User: Arginine recurs all across this site on an Ada DNA repair metal-binding domain-containing protein from Pseudomonadota.

The target is: MPIEDPSCEDPARLWRAVQTRDRTQDGAFVYGVRTTGIYCRPSCPSRLALRQHVTFHSDWIAAEADGLRACLRCRPREGTQAKS

My starting antibody Fv is: VH: EVQLVESGAEVKKPGASVKVSCKASGYTSTDYYMHWVRQAPGQRLEWMGWINPEKGGTKYSQKFQDRVTITRDTSASTAYMELSSLRSEDTAIYYCAREYGDDEDELYPSPYAYIEYWGQGTLVTVSS VL: QSALTQPASVSGSPGQSITISCTGTSSDIGFSDYVSWFQQHPGKAPKLMLYDVSKRASGVSSRFSGSKSGNTASLTISGLQAEDEADYYCSSHDKNYRYVFGGGTKLTVL

Co-folded model of the target and the binder:
Amino acid sequence: MPIEDPSCEDPARLWRAVQTRDRTQDGAFVYGVRTTGIYCRPSCPSRLALRQHVTFHSDWIAAEADGLRACLRCRPREGTQAKS
Amino acid sequence: EVQLVESGAEVKKPGASVKVSCKASGYTSTDYYMHWVRQAPGQRLEWMGWINPEKGGTKYSQKFQDRVTITRDTSASTAYMELSSLRSEDTAIYYCAREYGDDEDELYPSPYAYIEYWGQGTLVTVSS
Amino acid sequence: QSALTQPASVSGSPGQSITISCTGTSSDIGFSDYVSWFQQHPGKAPKLMLYDVSKRASGVSSRFSGSKSGNTASLTISGLQAEDEADYYCSSHDKNYRYVFGGGTKLTVL
């Protein structure tokens, strides 16, 4: 189910984690941007996309199955970056 | 400074293959997707594909997907584009082009989504 | 494959403003916020002028501006100068995350 992963929390909570670039959520989910085809970790420093273009995925494997490609700025395939 | 230096011009016969190289300098090559774009004489720019230089994954245009292979050598900071089964209409200039990078002056830089830095172009001529 | 539609040519006199259109579909221009414009002088590689519809690349004159409405993006060059004579290409990507260029517009400064 690509619109929301049943294993994900409430989308509003996930979006808030992205808006605040919450490092504690890195590794818990990734988010995709439909207009760019790129997926990112929650703490990605890139300019925020419009919420209407954002999708949430349980992990990078799910995001790539939907045709998204990894952000090379935040490198979401590398999981939690405790030191970053 | 960012530089993309492509290999020299090539003359090929129909049915042959060509492999163009693009050596990157002035930045960390695994940090940015690399694109290949061609332009036949007097014609439009045509996007051929991109490569993730870290992981090696690619995406190709539908027009070229059966004939193009994009690869890289991370230790050489070099991307390659190979086009097979060449025809006369493949005569064109072949550009490598890097996606936009971080803007040091921005708190929240733009996401990667567009081409900015271009190589000088490699002319490939396919003639009988 | 499918190209974005641009006029084949436009012309203007020095000091005037001109606008070049780039029309696609709801699956590319109407879908994407990431429209770019490139300038290409004869024998040269393309040069990025605008990205993200309206943002100017580093060092690009404020005479260059961009906008988008529905499925059409526009490049406007004000205060036209002889050096602006070049080919101009728009680009975007589609819902399958493939990049697409416009057919190009030859700008002549008379």

Reply: HC and LC mark the antibody's heavy and light chains, each numbered sequentially; residues without a chain label are the target's. All structures and outcomes here are computed predictions, unverified by measurement.

User: Does HC E99F/Y112W make this a better or a worse binder?

Reply: A far worse one, by prediction. HC Glu99 forms a salt bridge with Arg69, and HC Tyr112 rests against Leu72 and Arg73. The mutant cannot be placed reliably. Losing the charge pair may hurt, but neither replacement is isolated.

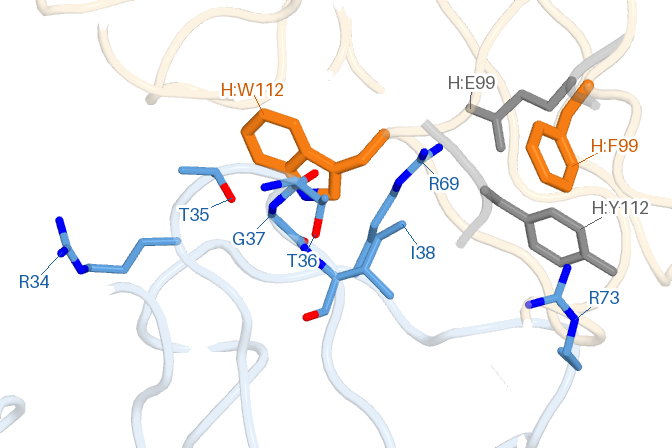
HC E99F/Y112W overlaid on the earlier pose near Arg69 and Arg73, with old side chains gray, new ones orange and target residues blue. Only one of the repeated predictions is pictured each time, with dashes for its possible hydrogen bonds; some don't hold up in repeat predictions, and the text doesn't count them.

User: Tell me whether HC D102W/P109Y gains or loses affinity.

Reply: It gains predicted affinity and becomes the parent sequence, the base for subsequent replacements. HC Trp102 trades a salt bridge with Arg73 for packing against it. HC Tyr109 keeps proline's Arg73 packing and backbone bond to Arg47, adding a backbone hydrogen bond to Arg73, while HC Ser110 loses its bond to Arg47. Aromatic rings may suit arginine's flat, charged end.

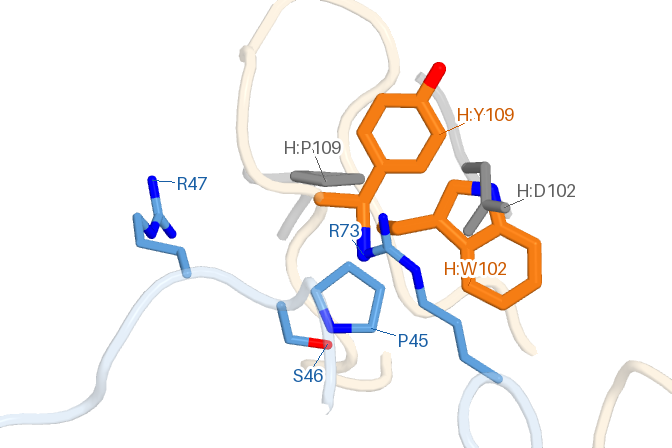
HC D102W/P109Y beside Arg47 and Arg73.

User: I only have budget for improvements. Does HC Y33N/S110T qualify?

Reply: It doesn't; predicted binding falls sharply, with no dependable pose. HC Tyr33 lies against Arg69 and Leu72 and hydrogen-bonds to the Ala70 backbone, whereas HC Ser110 only grazes the target. Losing the ring is the likelier cause.

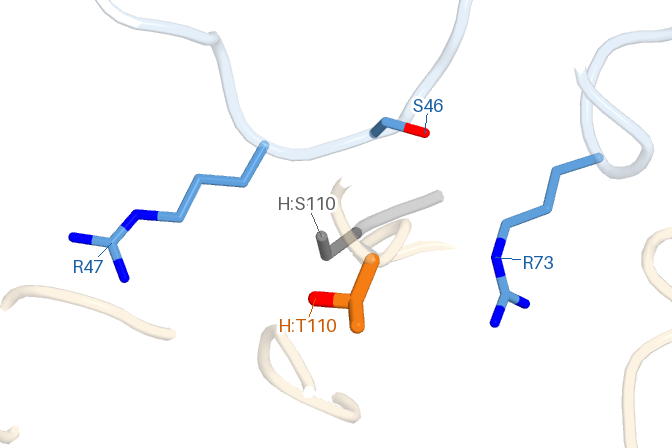
HC S110T near Ser46, Arg47 and Arg73.

User: If the parent sequence acquires HC Y32W with LC Y97W, which way does binding move?

Reply: Downward, the model suggests. Either ring at HC 32 just brushes Leu72. LC Trp97 keeps Thr36 and Gly37, exchanges Gly67 and Leu68 for Ile38 and Arg69, and hydrogen-bonds to the Gly37 backbone. LC Tyr34 loses its Thr35 packing, so the larger ring may unsettle its neighbours.

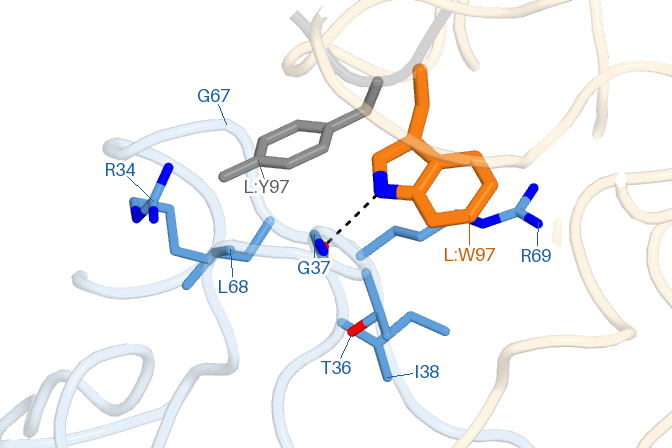
LC Y97W among Thr36, Gly37, Ile38 and Arg69.

User: Could HC T30Y/E106Q give a tighter hold?

Reply: No, a much looser one is predicted. HC Thr30 bonds to Arg75 through its backbone, and HC Glu106 has no lasting contact. The mutant's placement is uncertain, and these contacts don't explain the drop.

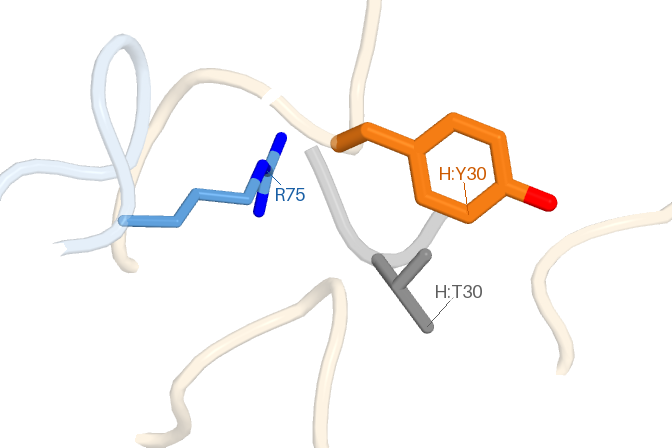
HC T30Y beside Arg75.

User: Is HC W50R/N52Y a better or a worse binder?

Reply: Much worse in the model, which finds no convincing arrangement. In the parent sequence, HC Trp50 leans on Arg69 and HC Asn52 skims Leu72. A positive charge beside Arg69 could repel it, though the added tyrosine might also crowd the interface.

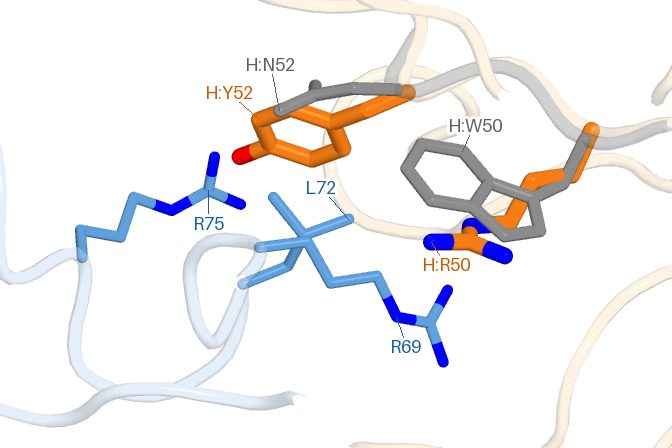
HC W50R/N52Y overlaid on the earlier pose near Arg69, Leu72 and Arg75.

User: Does the reversion HC Y109P gain or lose affinity?

Reply: Neither; predicted affinity is about the same, and HC Tyr109 stays. Proline keeps the Arg47 backbone bond and Arg73 packing, while HC Ser110 takes over the backbone bond to Arg73. This points to HC Trp102 as the main source of the earlier gain.

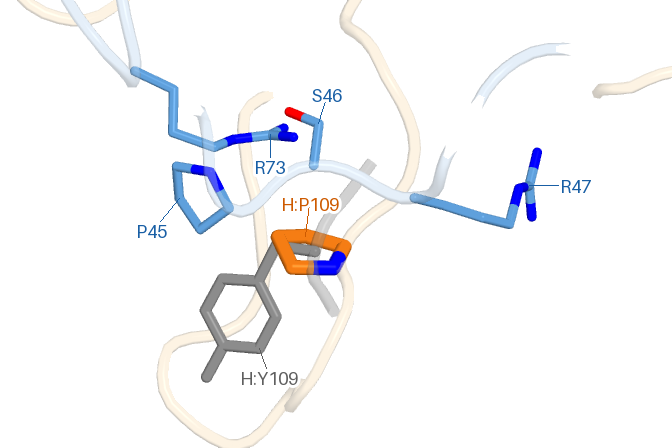
HC Y109P beside Ser46, Arg47 and Arg73.

User: Does HC Y33F/Y109P earn a place in my budget?

Reply: It doesn't; computed binding drops steeply, leaving no trustworthy pose. Since HC Y109P alone is neutral, suspicion falls on HC Phe33, which lacks the hydroxyl that presumably bonds to Ala70.

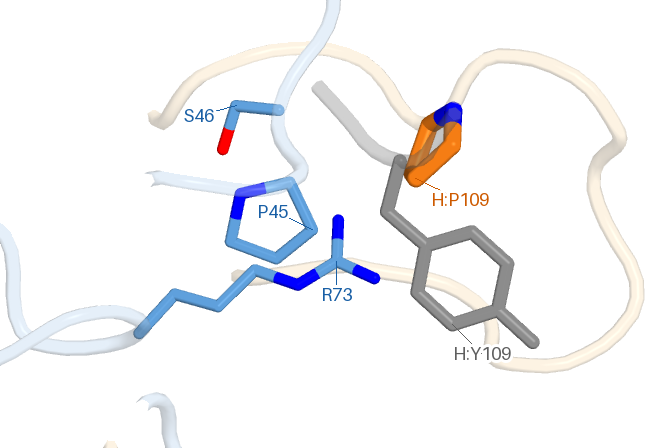
HC Y109P near Pro45, Ser46 and Arg73.

User: Suppose the parent sequence takes LC H93L. Where does binding go?

Reply: Upward, by prediction, and this mutant becomes the parent sequence. LC His93 hydrogen-bonds to the Thr35 backbone; leucine instead nestles against Thr36, while LC Phe31 loses its Arg34 packing. A nonpolar fit against threonine may be worth more here than the polar bond.

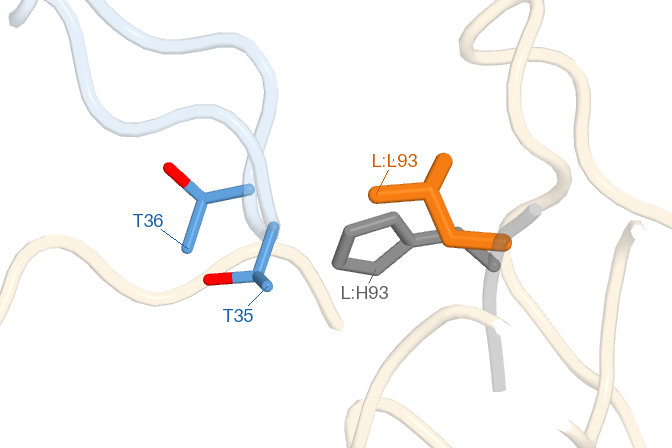
LC H93L beside Thr35 and Thr36.

User: Could HC Y33F/Y109P tighten the hold on this new background?

Reply: No, the modelled hold is far looser. HC Phe33 still meets Arg69 and Leu72 but loses the Ala70 bond, suggesting that the ring alone is insufficient. HC Pro109 drops a backbone bond to Ser46. HC Glu54's packing against Arg75 and LC Tyr97's bond to Arg34 also disappear.

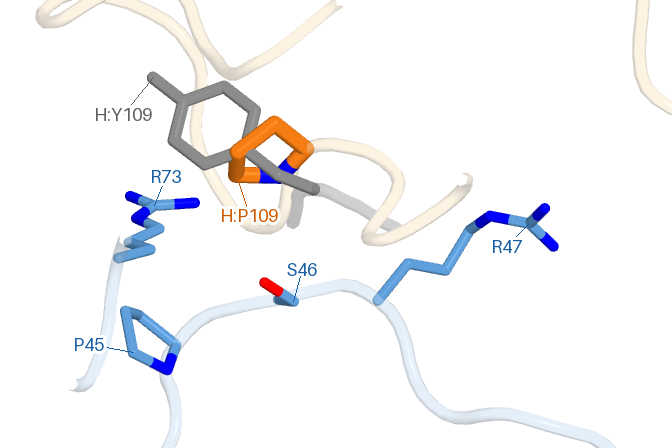
HC Y109P with Pro45, Ser46, Arg47 and Arg73.

User: Does HC T30Q/Y33V make the binder better or worse?

Reply: Far worse, as computed, with no settled pose. Valine cannot reproduce HC Tyr33's bond to Ala70 and offers less surface to Arg69 and Leu72. Replacing HC Thr30, whose backbone meets Arg75, may contribute.

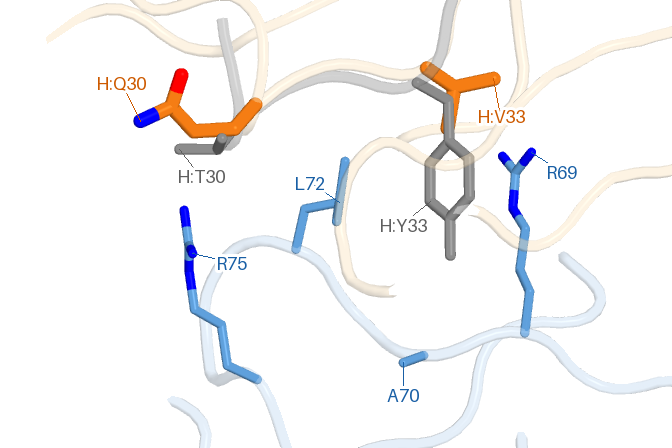
HC T30Q/Y33V near Arg69, Ala70, Leu72 and Arg75.

User: Tell me whether affinity rises or falls with HC Y109V/S110A.

Reply: Neither; expected affinity is comparable, so the parent sequence stands. HC Val109 gives up backbone bonds to Ser46 and Arg47 and only skims Arg73. HC Ala110, like the serine, makes glancing contact. This part of the third HC binding loop seems tolerant.

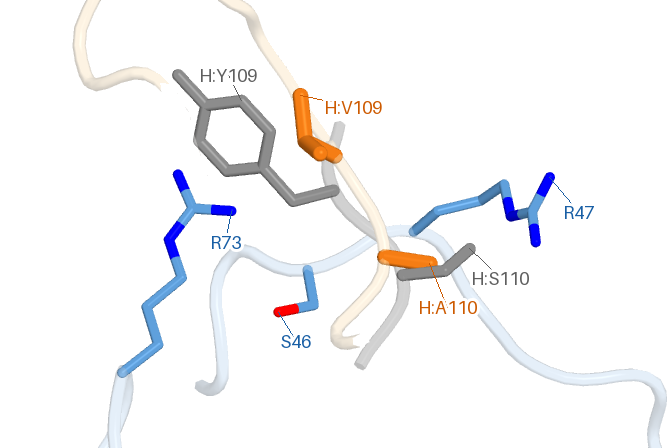
HC Y109V/S110A beside Ser46, Arg47 and Arg73.

User: Does LC Y97H/Y99W qualify for my budget?

Reply: It qualifies; predicted binding goes up, and both replacements enter the parent sequence. LC His97 retains the bond to Arg34's backbone and packing against Gly37, but sheds packing against Arg34, Thr36, Gly67 and Leu68. LC Trp99 only brushes Arg69, where tyrosine makes a hydrogen bond. These sparser contacts don't explain the gain, and neither replacement can be credited alone.

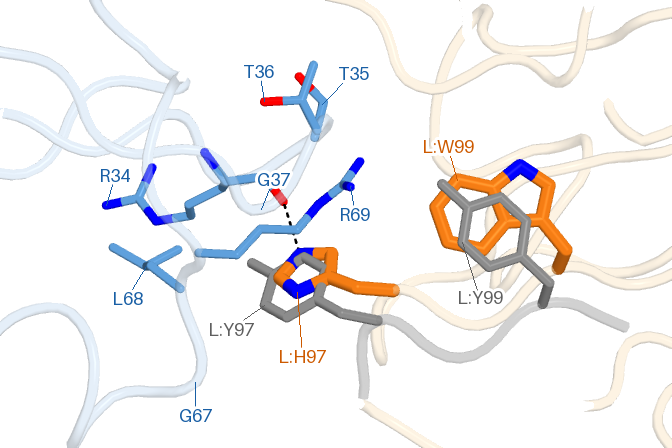
LC Y97H/Y99W near Arg34, Gly37 and Arg69.

User: Which direction would binding move with HC Y33I?

Reply: Steeply downward, the model predicts, and no clear pose emerges. This lone replacement isolates HC Tyr33's importance. Hydrophobic bulk apparently cannot substitute for a ring against Arg69 and Leu72 with a hydroxyl reaching Ala70.

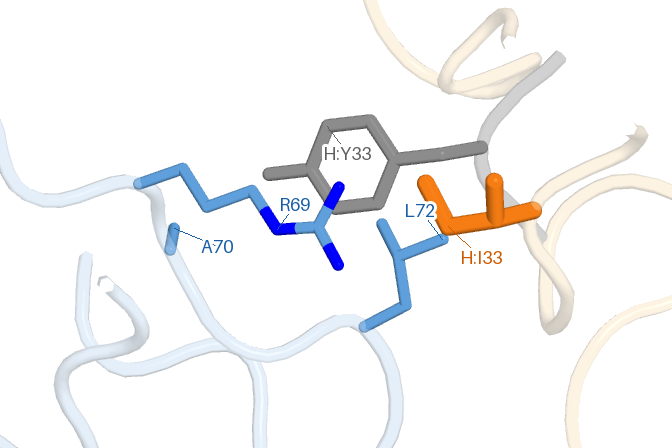
HC Y33I beside Arg69, Ala70 and Leu72.

User: Could HC Y32V with LC L93N strengthen the hold?

Reply: No, a far weaker hold is expected, with the placement unresolved. HC Tyr32 scarcely reaches Leu72, while LC Leu93 sits against Thr36. Asparagine may forfeit that packing, or valine may disturb its own loop.

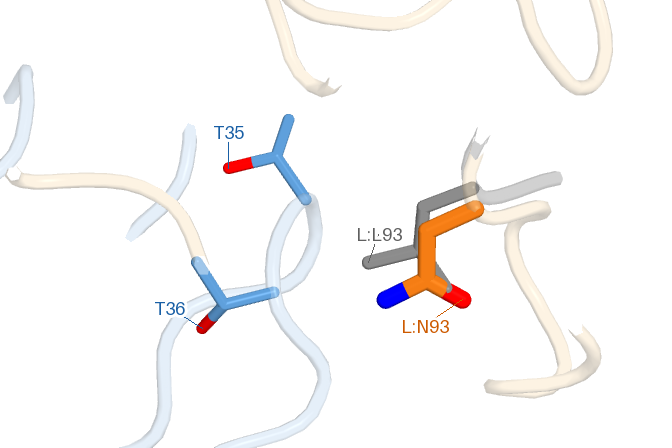
LC L93N overlaid on the earlier pose near Thr35 and Thr36.

User: Would you assess HC Y108E as better or worse?

Reply: Neither; it is predicted to stay comparable and is not carried forward. HC Tyr108 lies against Arg21, Pro45 and Arg47, whereas glutamate merely grazes Arg47. That packing may be dispensable, or attraction to nearby arginines may compensate.

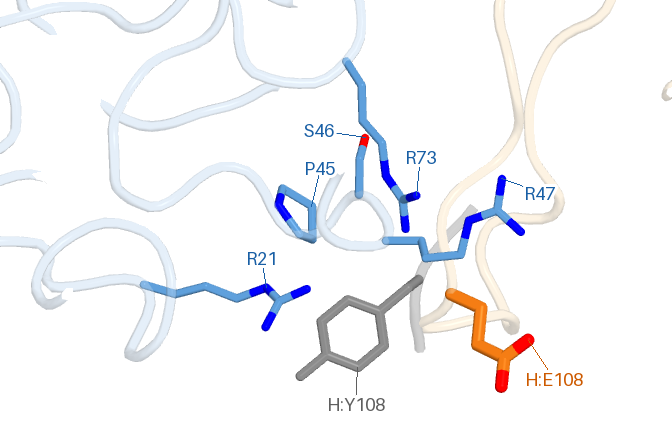
HC Y108E near Arg21, Pro45 and Arg47.

User: Is HC Y33F with LC H97D worth my budget?

Reply: It isn't; modelled binding falls heavily, without a credible pose. Phenylalanine again removes the hydroxyl facing Ala70. Aspartate may also lose LC His97's bond to the Arg34 backbone, though its share is unclear.

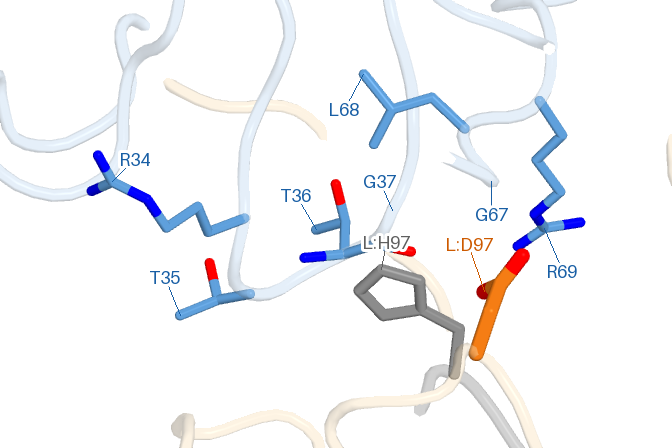
LC H97D overlaid on the earlier pose near Arg34 and Gly37.

User: Which design comes out best overall?

Reply: The one carrying HC D102W/P109Y and LC H93L/Y97H/Y99W. It is predicted to be far better than the start, with moderate confidence in its interface.

Its sequence is: VH: EVQLVESGAEVKKPGASVKVSCKASGYTSTDYYMHWVRQAPGQRLEWMGWINPEKGGTKYSQKFQDRVTITRDTSASTAYMELSSLRSEDTAIYYCAREYGWDEDELYYSPYAYIEYWGQGTLVTVSS VL: QSALTQPASVSGSPGQSITISCTGTSSDIGFSDYVSWFQQHPGKAPKLMLYDVSKRASGVSSRFSGSKSGNTASLTISGLQAEDEADYYCSSLDKNHRWVFGGGTKLTVL

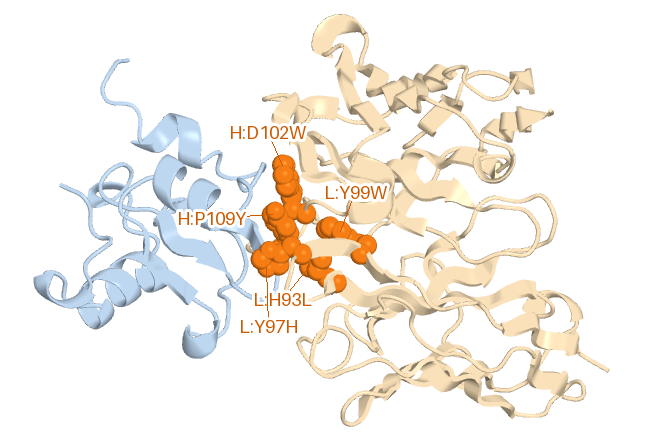
The whole final complex, with the target pale blue, the binder pale orange and side chains that differ from the start as orange spheres.

User: What does this target want from a binder?

Reply: The predictions favor tyrosine at HC 33 most clearly, with its ring against Arg69 and Leu72 and its hydroxyl toward Ala70. Every mutant replacing it fares far worse, even with phenylalanine. They also favor tryptophan at HC 102 against Leu72 and Arg73, leucine at LC 93 against Thr36, and LC His97 together with LC Trp99.

The arginines appear to welcome both rings and acids: HC Trp50 and HC Glu99 meet Arg69, while HC Asp31 and HC Glu54 form salt bridges with Arg75. HC 108 to 110 look more forgiving. On the weaker evidence of paired replacements, the predictions favor keeping HC Thr30 and HC Tyr32, avoiding asparagine at LC 93, and neither removing the acid nor adding positive charge beside Arg69.